The target was a DUF6888 domain-containing protein from Nostocaceae: MMYFIPVHTALVFMYPHPNIPTQEQALKFFLVCVDLSNLLLTIELVRLDARTNQIYILASKDIEILIYPNGYVRIL

The starting antibody Fv, numbered sequentially along each chain, was: VH: QVQLVQSGAEVKKPGSSVKVSCKASGGTFSNYDIHWVRQAPGQGLEWMGIIIPEFGIPYYNQRFKGRVTITADESTSTAYMELSSLRSEDTAVYYCAREDIFSYEVLGLDVWGQGTLVTVSS VL: DIVMTQTPLSLSVTPGQPASISCRSSQSFLGYSGDSNVHWYLQKPGQSPQLLIYEVSNRFSGVPDRFSGSGSGTDFTLKISRVEAEDVGVYYCMQGLKLPPTFGQGTKLEIK

The structures and binding effects described here, however plausible, were computed rather than measured.

Round 1 tried heavy E99->D + light L99->F. The glutamate formed a salt bridge with target R74 and a hydrogen bond with Y72, while the leucine lay against target R74 and L76 and paired backbones with I75. Relative to the starting design, the variant was predicted to bind far worse and was dropped. It had no reliable pose. A shorter acid may have fallen short of its partners, or the ring may have crowded them.

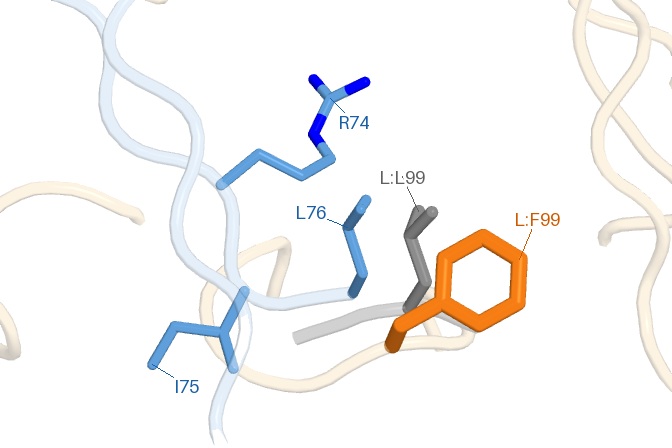
Light L99->F overlaid on the earlier pose, with the old side chain gray, the new one orange, and target R74, I75 and L76 blue. Throughout, dashed lines are the polar contacts of just the one model drawn; the description keeps to bonds found in a majority of the models.

Round 2 combined heavy I50->P + I52->V + P53->G with light Y32->Q. The heavy residues only grazed target R74, Q54 and T52, respectively, whereas the tyrosine rested on the target helix at L31, V34 and D35. The computed comparison with the starting design, still the current lead, came out worse. No dependable structure emerged, leaving lost aromatic packing and a distorted heavy CDR2 as possible causes.

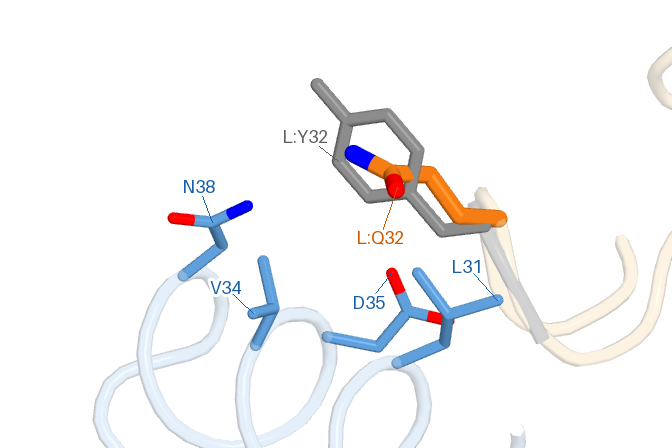
Light Y32->Q beside target L31, V34, D35 and N38.

Round 3 made heavy D33->E + F102->N and light Y32->P + L97->V. Heavy D33 bonded to target Y68 and R74, and heavy F102 covered target P69. Light Y32 met the helix, and light L97 met target V73 and I75. These edits greatly weakened predicted affinity and were discarded. The new contacts were uncertain, but lengthening a paired acid while shrinking three packing residues offered several ways to spoil the fit.

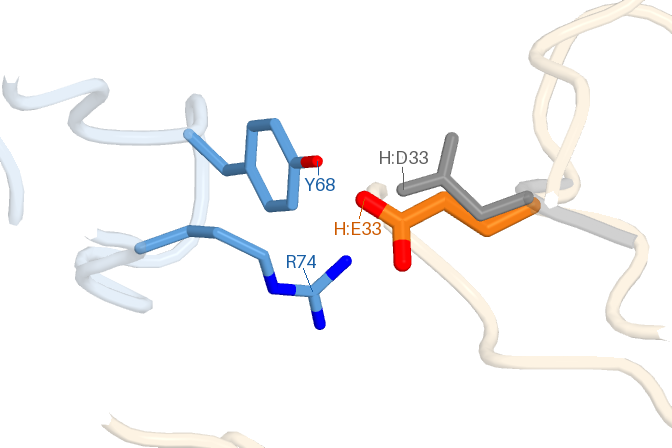
Heavy D33->E overlaid on the earlier pose, with target Y68 and R74.

Round 4 brought heavy E99->Y + S103->Q and light L30->I + G31->Y. Heavy E99 held target Y72 and R74, and heavy S103 made a backbone hydrogen bond to target N70. Both light residues contacted target D35, the leucine also reaching I75. Introducing the edits decreased the expected affinity, so the current lead stood. The variant could not be placed reliably, though losing the charge opposite target R74 was a plausible cost.

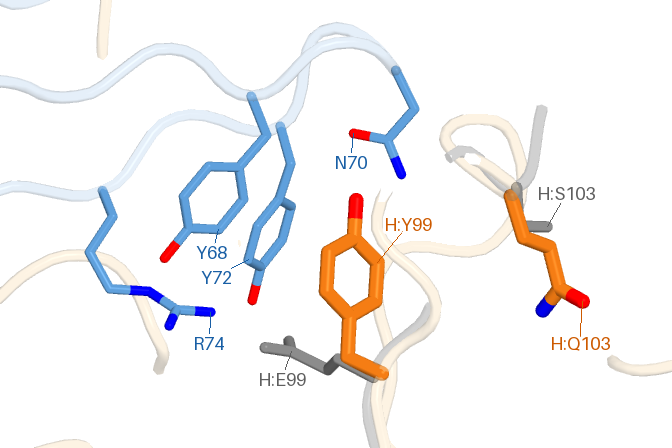
Heavy E99->Y + S103->Q overlaid on the earlier pose, with target Y68, N70, Y72 and R74.

Round 5 tried heavy F55->Y + light N37->Y. The phenylalanine lay against target loop residues R51 and T52, and the asparagine touched target Y72 and hydrogen-bonded to the V73 backbone. Relative to the current lead, the pair was predicted to bind better and was carried forward. Heavy Y55 kept the same partners, while light Y37 preserved the asparagine's contacts and added packing against target V73. Its ring probably covered more of the strand without sacrificing the hydrogen bond, although this round did not separate the two edits.

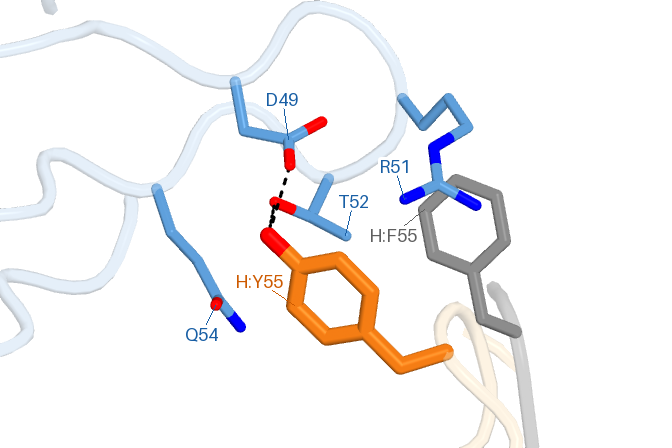
Heavy F55->Y beside target D49, R51, T52 and Q54.

Round 6 tested heavy I101->Y + light L30->R. The isoleucine leaned on target Y68 and made backbone hydrogen bonds with N70, and the leucine lay against target D35 and I75. Set against the current lead, modelled binding was worse, and neither edit was kept. The pose was unresolved. Despite the nearby acid, arginine may have suited a partly nonpolar site poorly, or the tyrosine may have been too bulky.

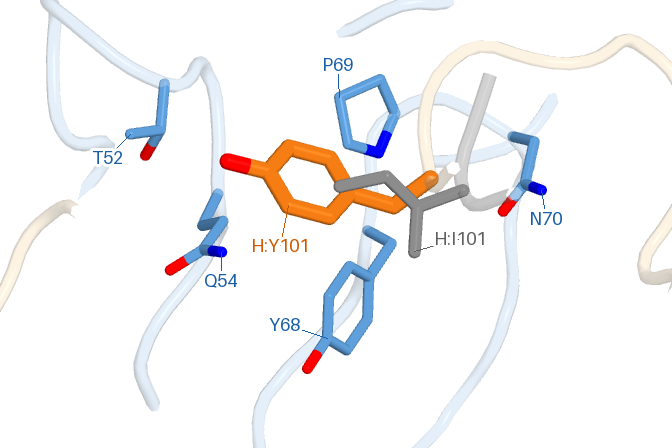
Heavy I101->Y near target Y68, P69 and N70.

Round 7 made light L30->F + G31->P + L97->F + K98->Q. Light L30, L97 and K98 all touched target I75, with L30 also meeting target D35 and L97 target V73. Light G31 by now only brushed target D35. The edits greatly improved predicted affinity, and all four entered the current lead.

Light F30 reached further, to target L36 and L39, while the other three positions kept their partners. Elsewhere, light Y37 gained a hydrogen bond to target K28, and heavy D100 lost one to target N70. Fuller coverage of the hydrophobic surface between helix and strand was a likely benefit, perhaps aided by proline stiffening the loop.

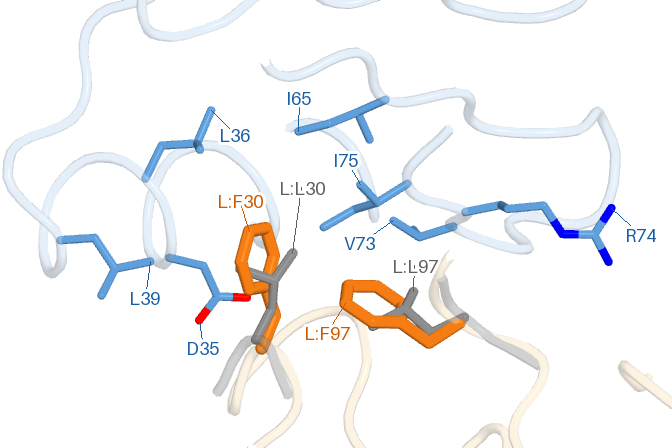
Light L30->F + L97->F among target D35, L36, L39, V73 and I75.

Round 8 combined heavy I52->E + F102->S with light Y32->P + Y37->N. Heavy I52 skimmed target Q54, and heavy F102 covered target P69. Light Y32 lay along the helix, and light Y37 linked target K28, Y72 and V73. Introducing the set sharply decreased computed affinity, and it was abandoned. There was no trustworthy pose, but removing three aromatic rings probably stripped away much of the packing.

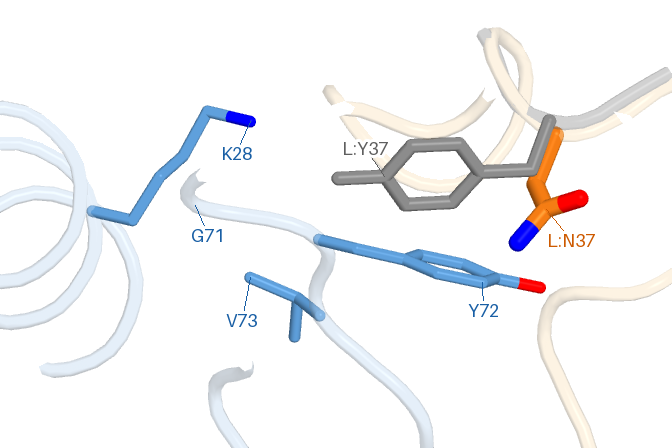
Light Y37->N overlaid on the earlier pose, with target K28, G71, Y72 and V73.

Round 9 made heavy D33->N + Y55->F + E99->D and light F97->Y. Both acids paired with target R74, heavy Y55 now hydrogen-bonded to target D49 and R51, and light F97 covered target V73 and I75. Relative to the current lead, the variant was expected to bind far worse and was set aside. Its contacts could not be established. Each exchange was chemically conservative, but neutralizing one acid and shortening the other may have undone the pairing with the arginine.

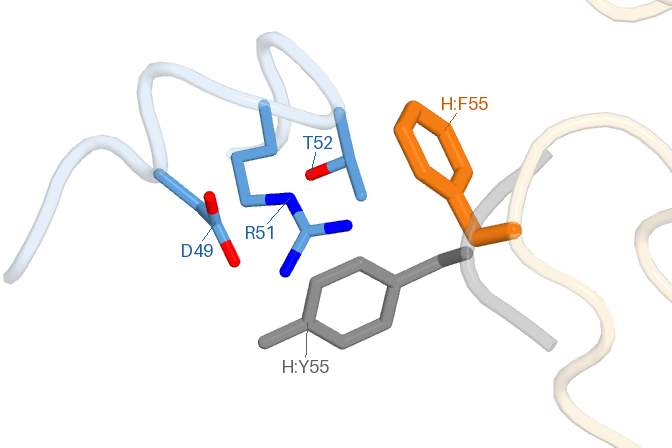
Heavy Y55->F beside target D49, R51 and T52.

Round 10 tried heavy F102->D + light P31->G. The phenylalanine rested on target P69, and the proline lightly touched target D35. The predicted comparison came out far worse, leaving the current lead in place. Light G31 regained a backbone hydrogen bond to target D35, but heavy D102 scarcely reached target P69 and N70, and light F30 lost target L36. Aromatic rings stack well on proline, and a small charged group was probably a poor substitute. Glycine may also have loosened the light loop.

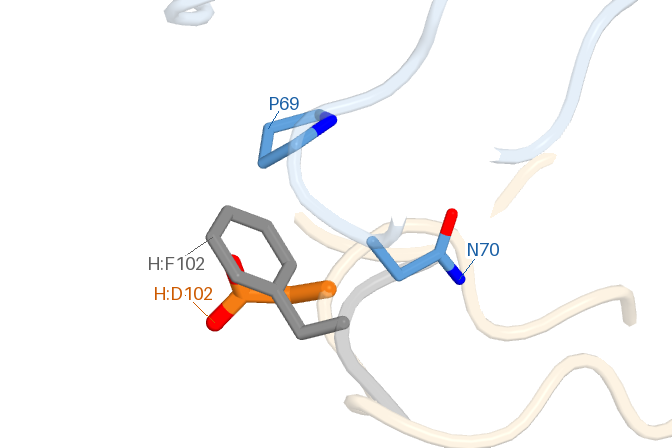
Heavy F102->D beside target P69 and N70.

Round 11 tested light F30->M + F97->L. The first ring spanned target D35, L36, L39 and I75, and the second covered V73 and I75. The pair weakened modelled affinity and was not retained. Light M30 kept only target D35, whereas light L97 kept all the partners of the ring it replaced. This pointed tentatively to light position 30, where a flexible hydrophobic chain seemed unable to stand in for a broad ring.

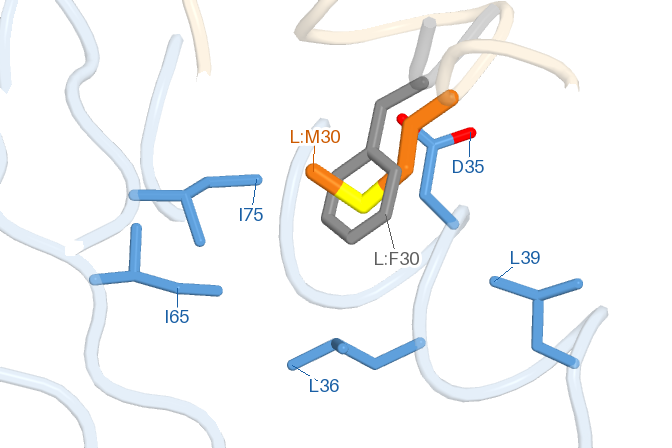
Light F30->M among target D35, L36, L39, I65 and I75.

Round 12 made heavy P53->Y + Y104->P. The proline had no persistent target contact, and the tyrosine only skirted target E24 and N70. Introducing the pair increased predicted affinity, and the variant became the current lead. Heavy Y53 found no lasting partner, heavy P104 merely grazed target N70, and heavy I101 lost its backbone pairing with that residue. The contacts did not explain the gain, which may have come from altered loop shape or stiffness.

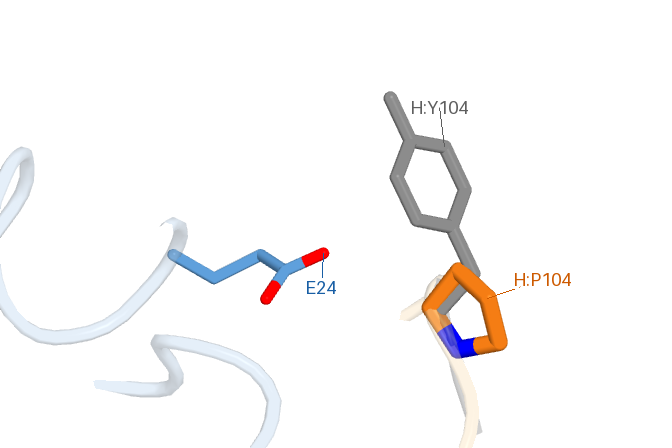
Heavy Y104->P near target E24.

Round 13 tried heavy F102->R + light Y37->N. The phenylalanine covered target P69, and the tyrosine engaged target K28, Y72 and V73. Relative to the current lead, the variant was predicted to bind far worse and was rejected. Heavy R102 still lay on target P69, but light N37 gave up the bond to target K28 and the packing on V73. Target Y72 also lost its hydrogen bond with heavy E99 and its packing with heavy V106. Contacts gained at target N70 and E24 apparently could not offset this loosening along the strand, though the arginine may have carried its own cost.

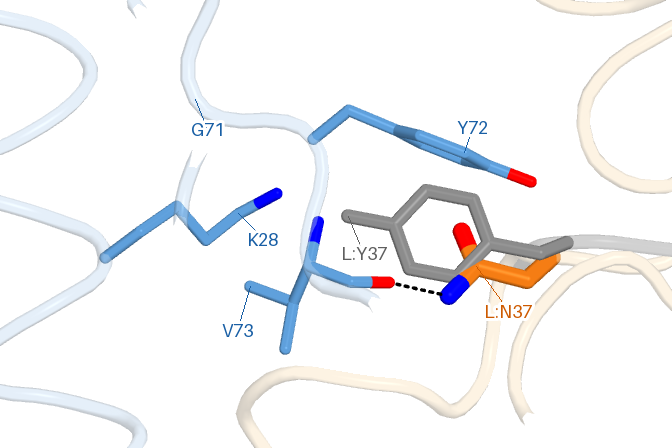
Light Y37->N beside target K28, G71, Y72 and V73.

Round 14 tested light F30->N + F97->E, replacing the rings that shared target I75 and between them covered D35, L36, L39 and V73. Against the current lead, computed binding was far worse, and the edits were dropped. Light N30 hardly met target D35, light E97 kept only its backbone bond to target I75, and light Y32 lost its packing on target L31 and V34. Polar side chains probably left the hydrophobic patch poorly covered, and restored backbone bonds to target N70 again did not compensate.

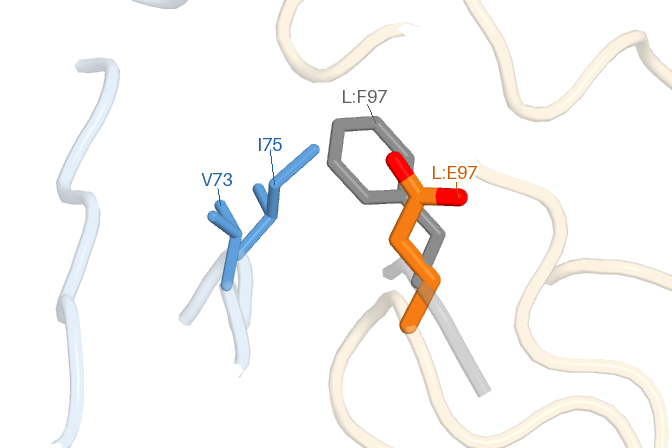
Light F97->E beside target V73 and I75.

Round 15 made heavy Y55->T + light Q98->F. The tyrosine at this stage hydrogen-bonded to target D49 and T52 and also lay against R51 and Q54, while the glutamine touched target I75. Introducing the pair decreased the expected affinity, so the current lead was retained. Heavy T55 touched only target T52, light F98 still met target I75, and backbone bonds to target N70 returned. Threonine had a hydroxyl but probably lacked the reach to span the target loop.

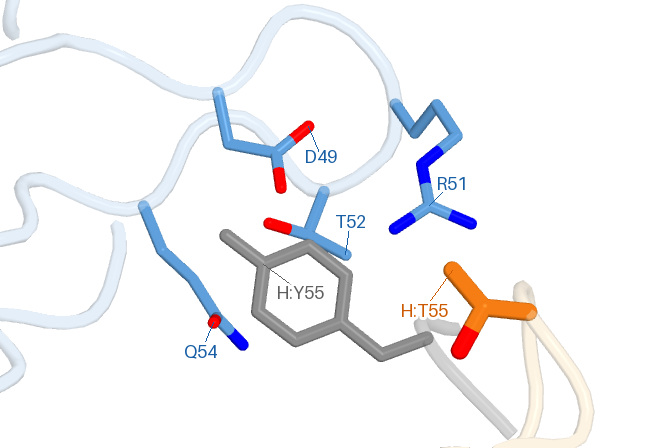
Heavy Y55->T beside target D49, R51, T52 and Q54.

The best design overall came from round 12 and was predicted to bind far better than the start. It carried heavy P53->Y + F55->Y + Y104->P and light L30->F + G31->P + N37->Y + L97->F + K98->Q.

Its sequence was: VH: QVQLVQSGAEVKKPGSSVKVSCKASGGTFSNYDIHWVRQAPGQGLEWMGIIIYEYGIPYYNQRFKGRVTITADESTSTAYMELSSLRSEDTAVYYCAREDIFSPEVLGLDVWGQGTLVTVSS VL: DIVMTQTPLSLSVTPGQPASISCRSSQSFFPYSGDSYVHWYLQKPGQSPQLLIYEVSNRFSGVPDRFSGSGSGTDFTLKISRVEAEDVGVYYCMQGFQLPPTFGQGTKLEIK

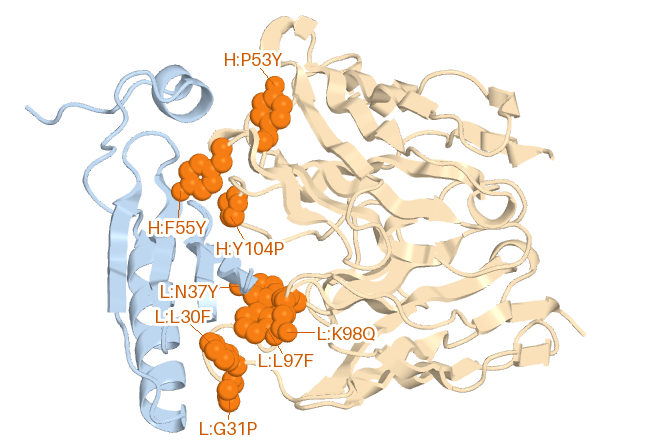
The whole final complex, with the target pale blue, the binder pale orange and the side chains that differ from the start as orange spheres.

The predictions favored broad aromatic coverage of the target's helix and neighboring strand. This meant phenylalanines at light 30 and 97 over target L36, L39, V73 and I75, a tyrosine at light 32 along the helix, and another at light 37 linking target K28 to Y72 and V73. On the heavy chain, they favored tyrosine at 55 against target D49 to Q54 and phenylalanine at 102 over target P69. The polar anchors stayed as they began, with heavy D33 and E99 paired with target R74, and the backbones of light 97 and 99 bonded to target I75. Prolines at light 31 and heavy 104 accompanied gains, for less certain reasons.

The predictions disfavored variants that resized or neutralized the two acids, or that exchanged the contacting rings for small, flexible or charged side chains, even when extra backbone bonds to target N70 appeared. Since every round changed several residues, these preferences were better supported as a pattern than at any single position.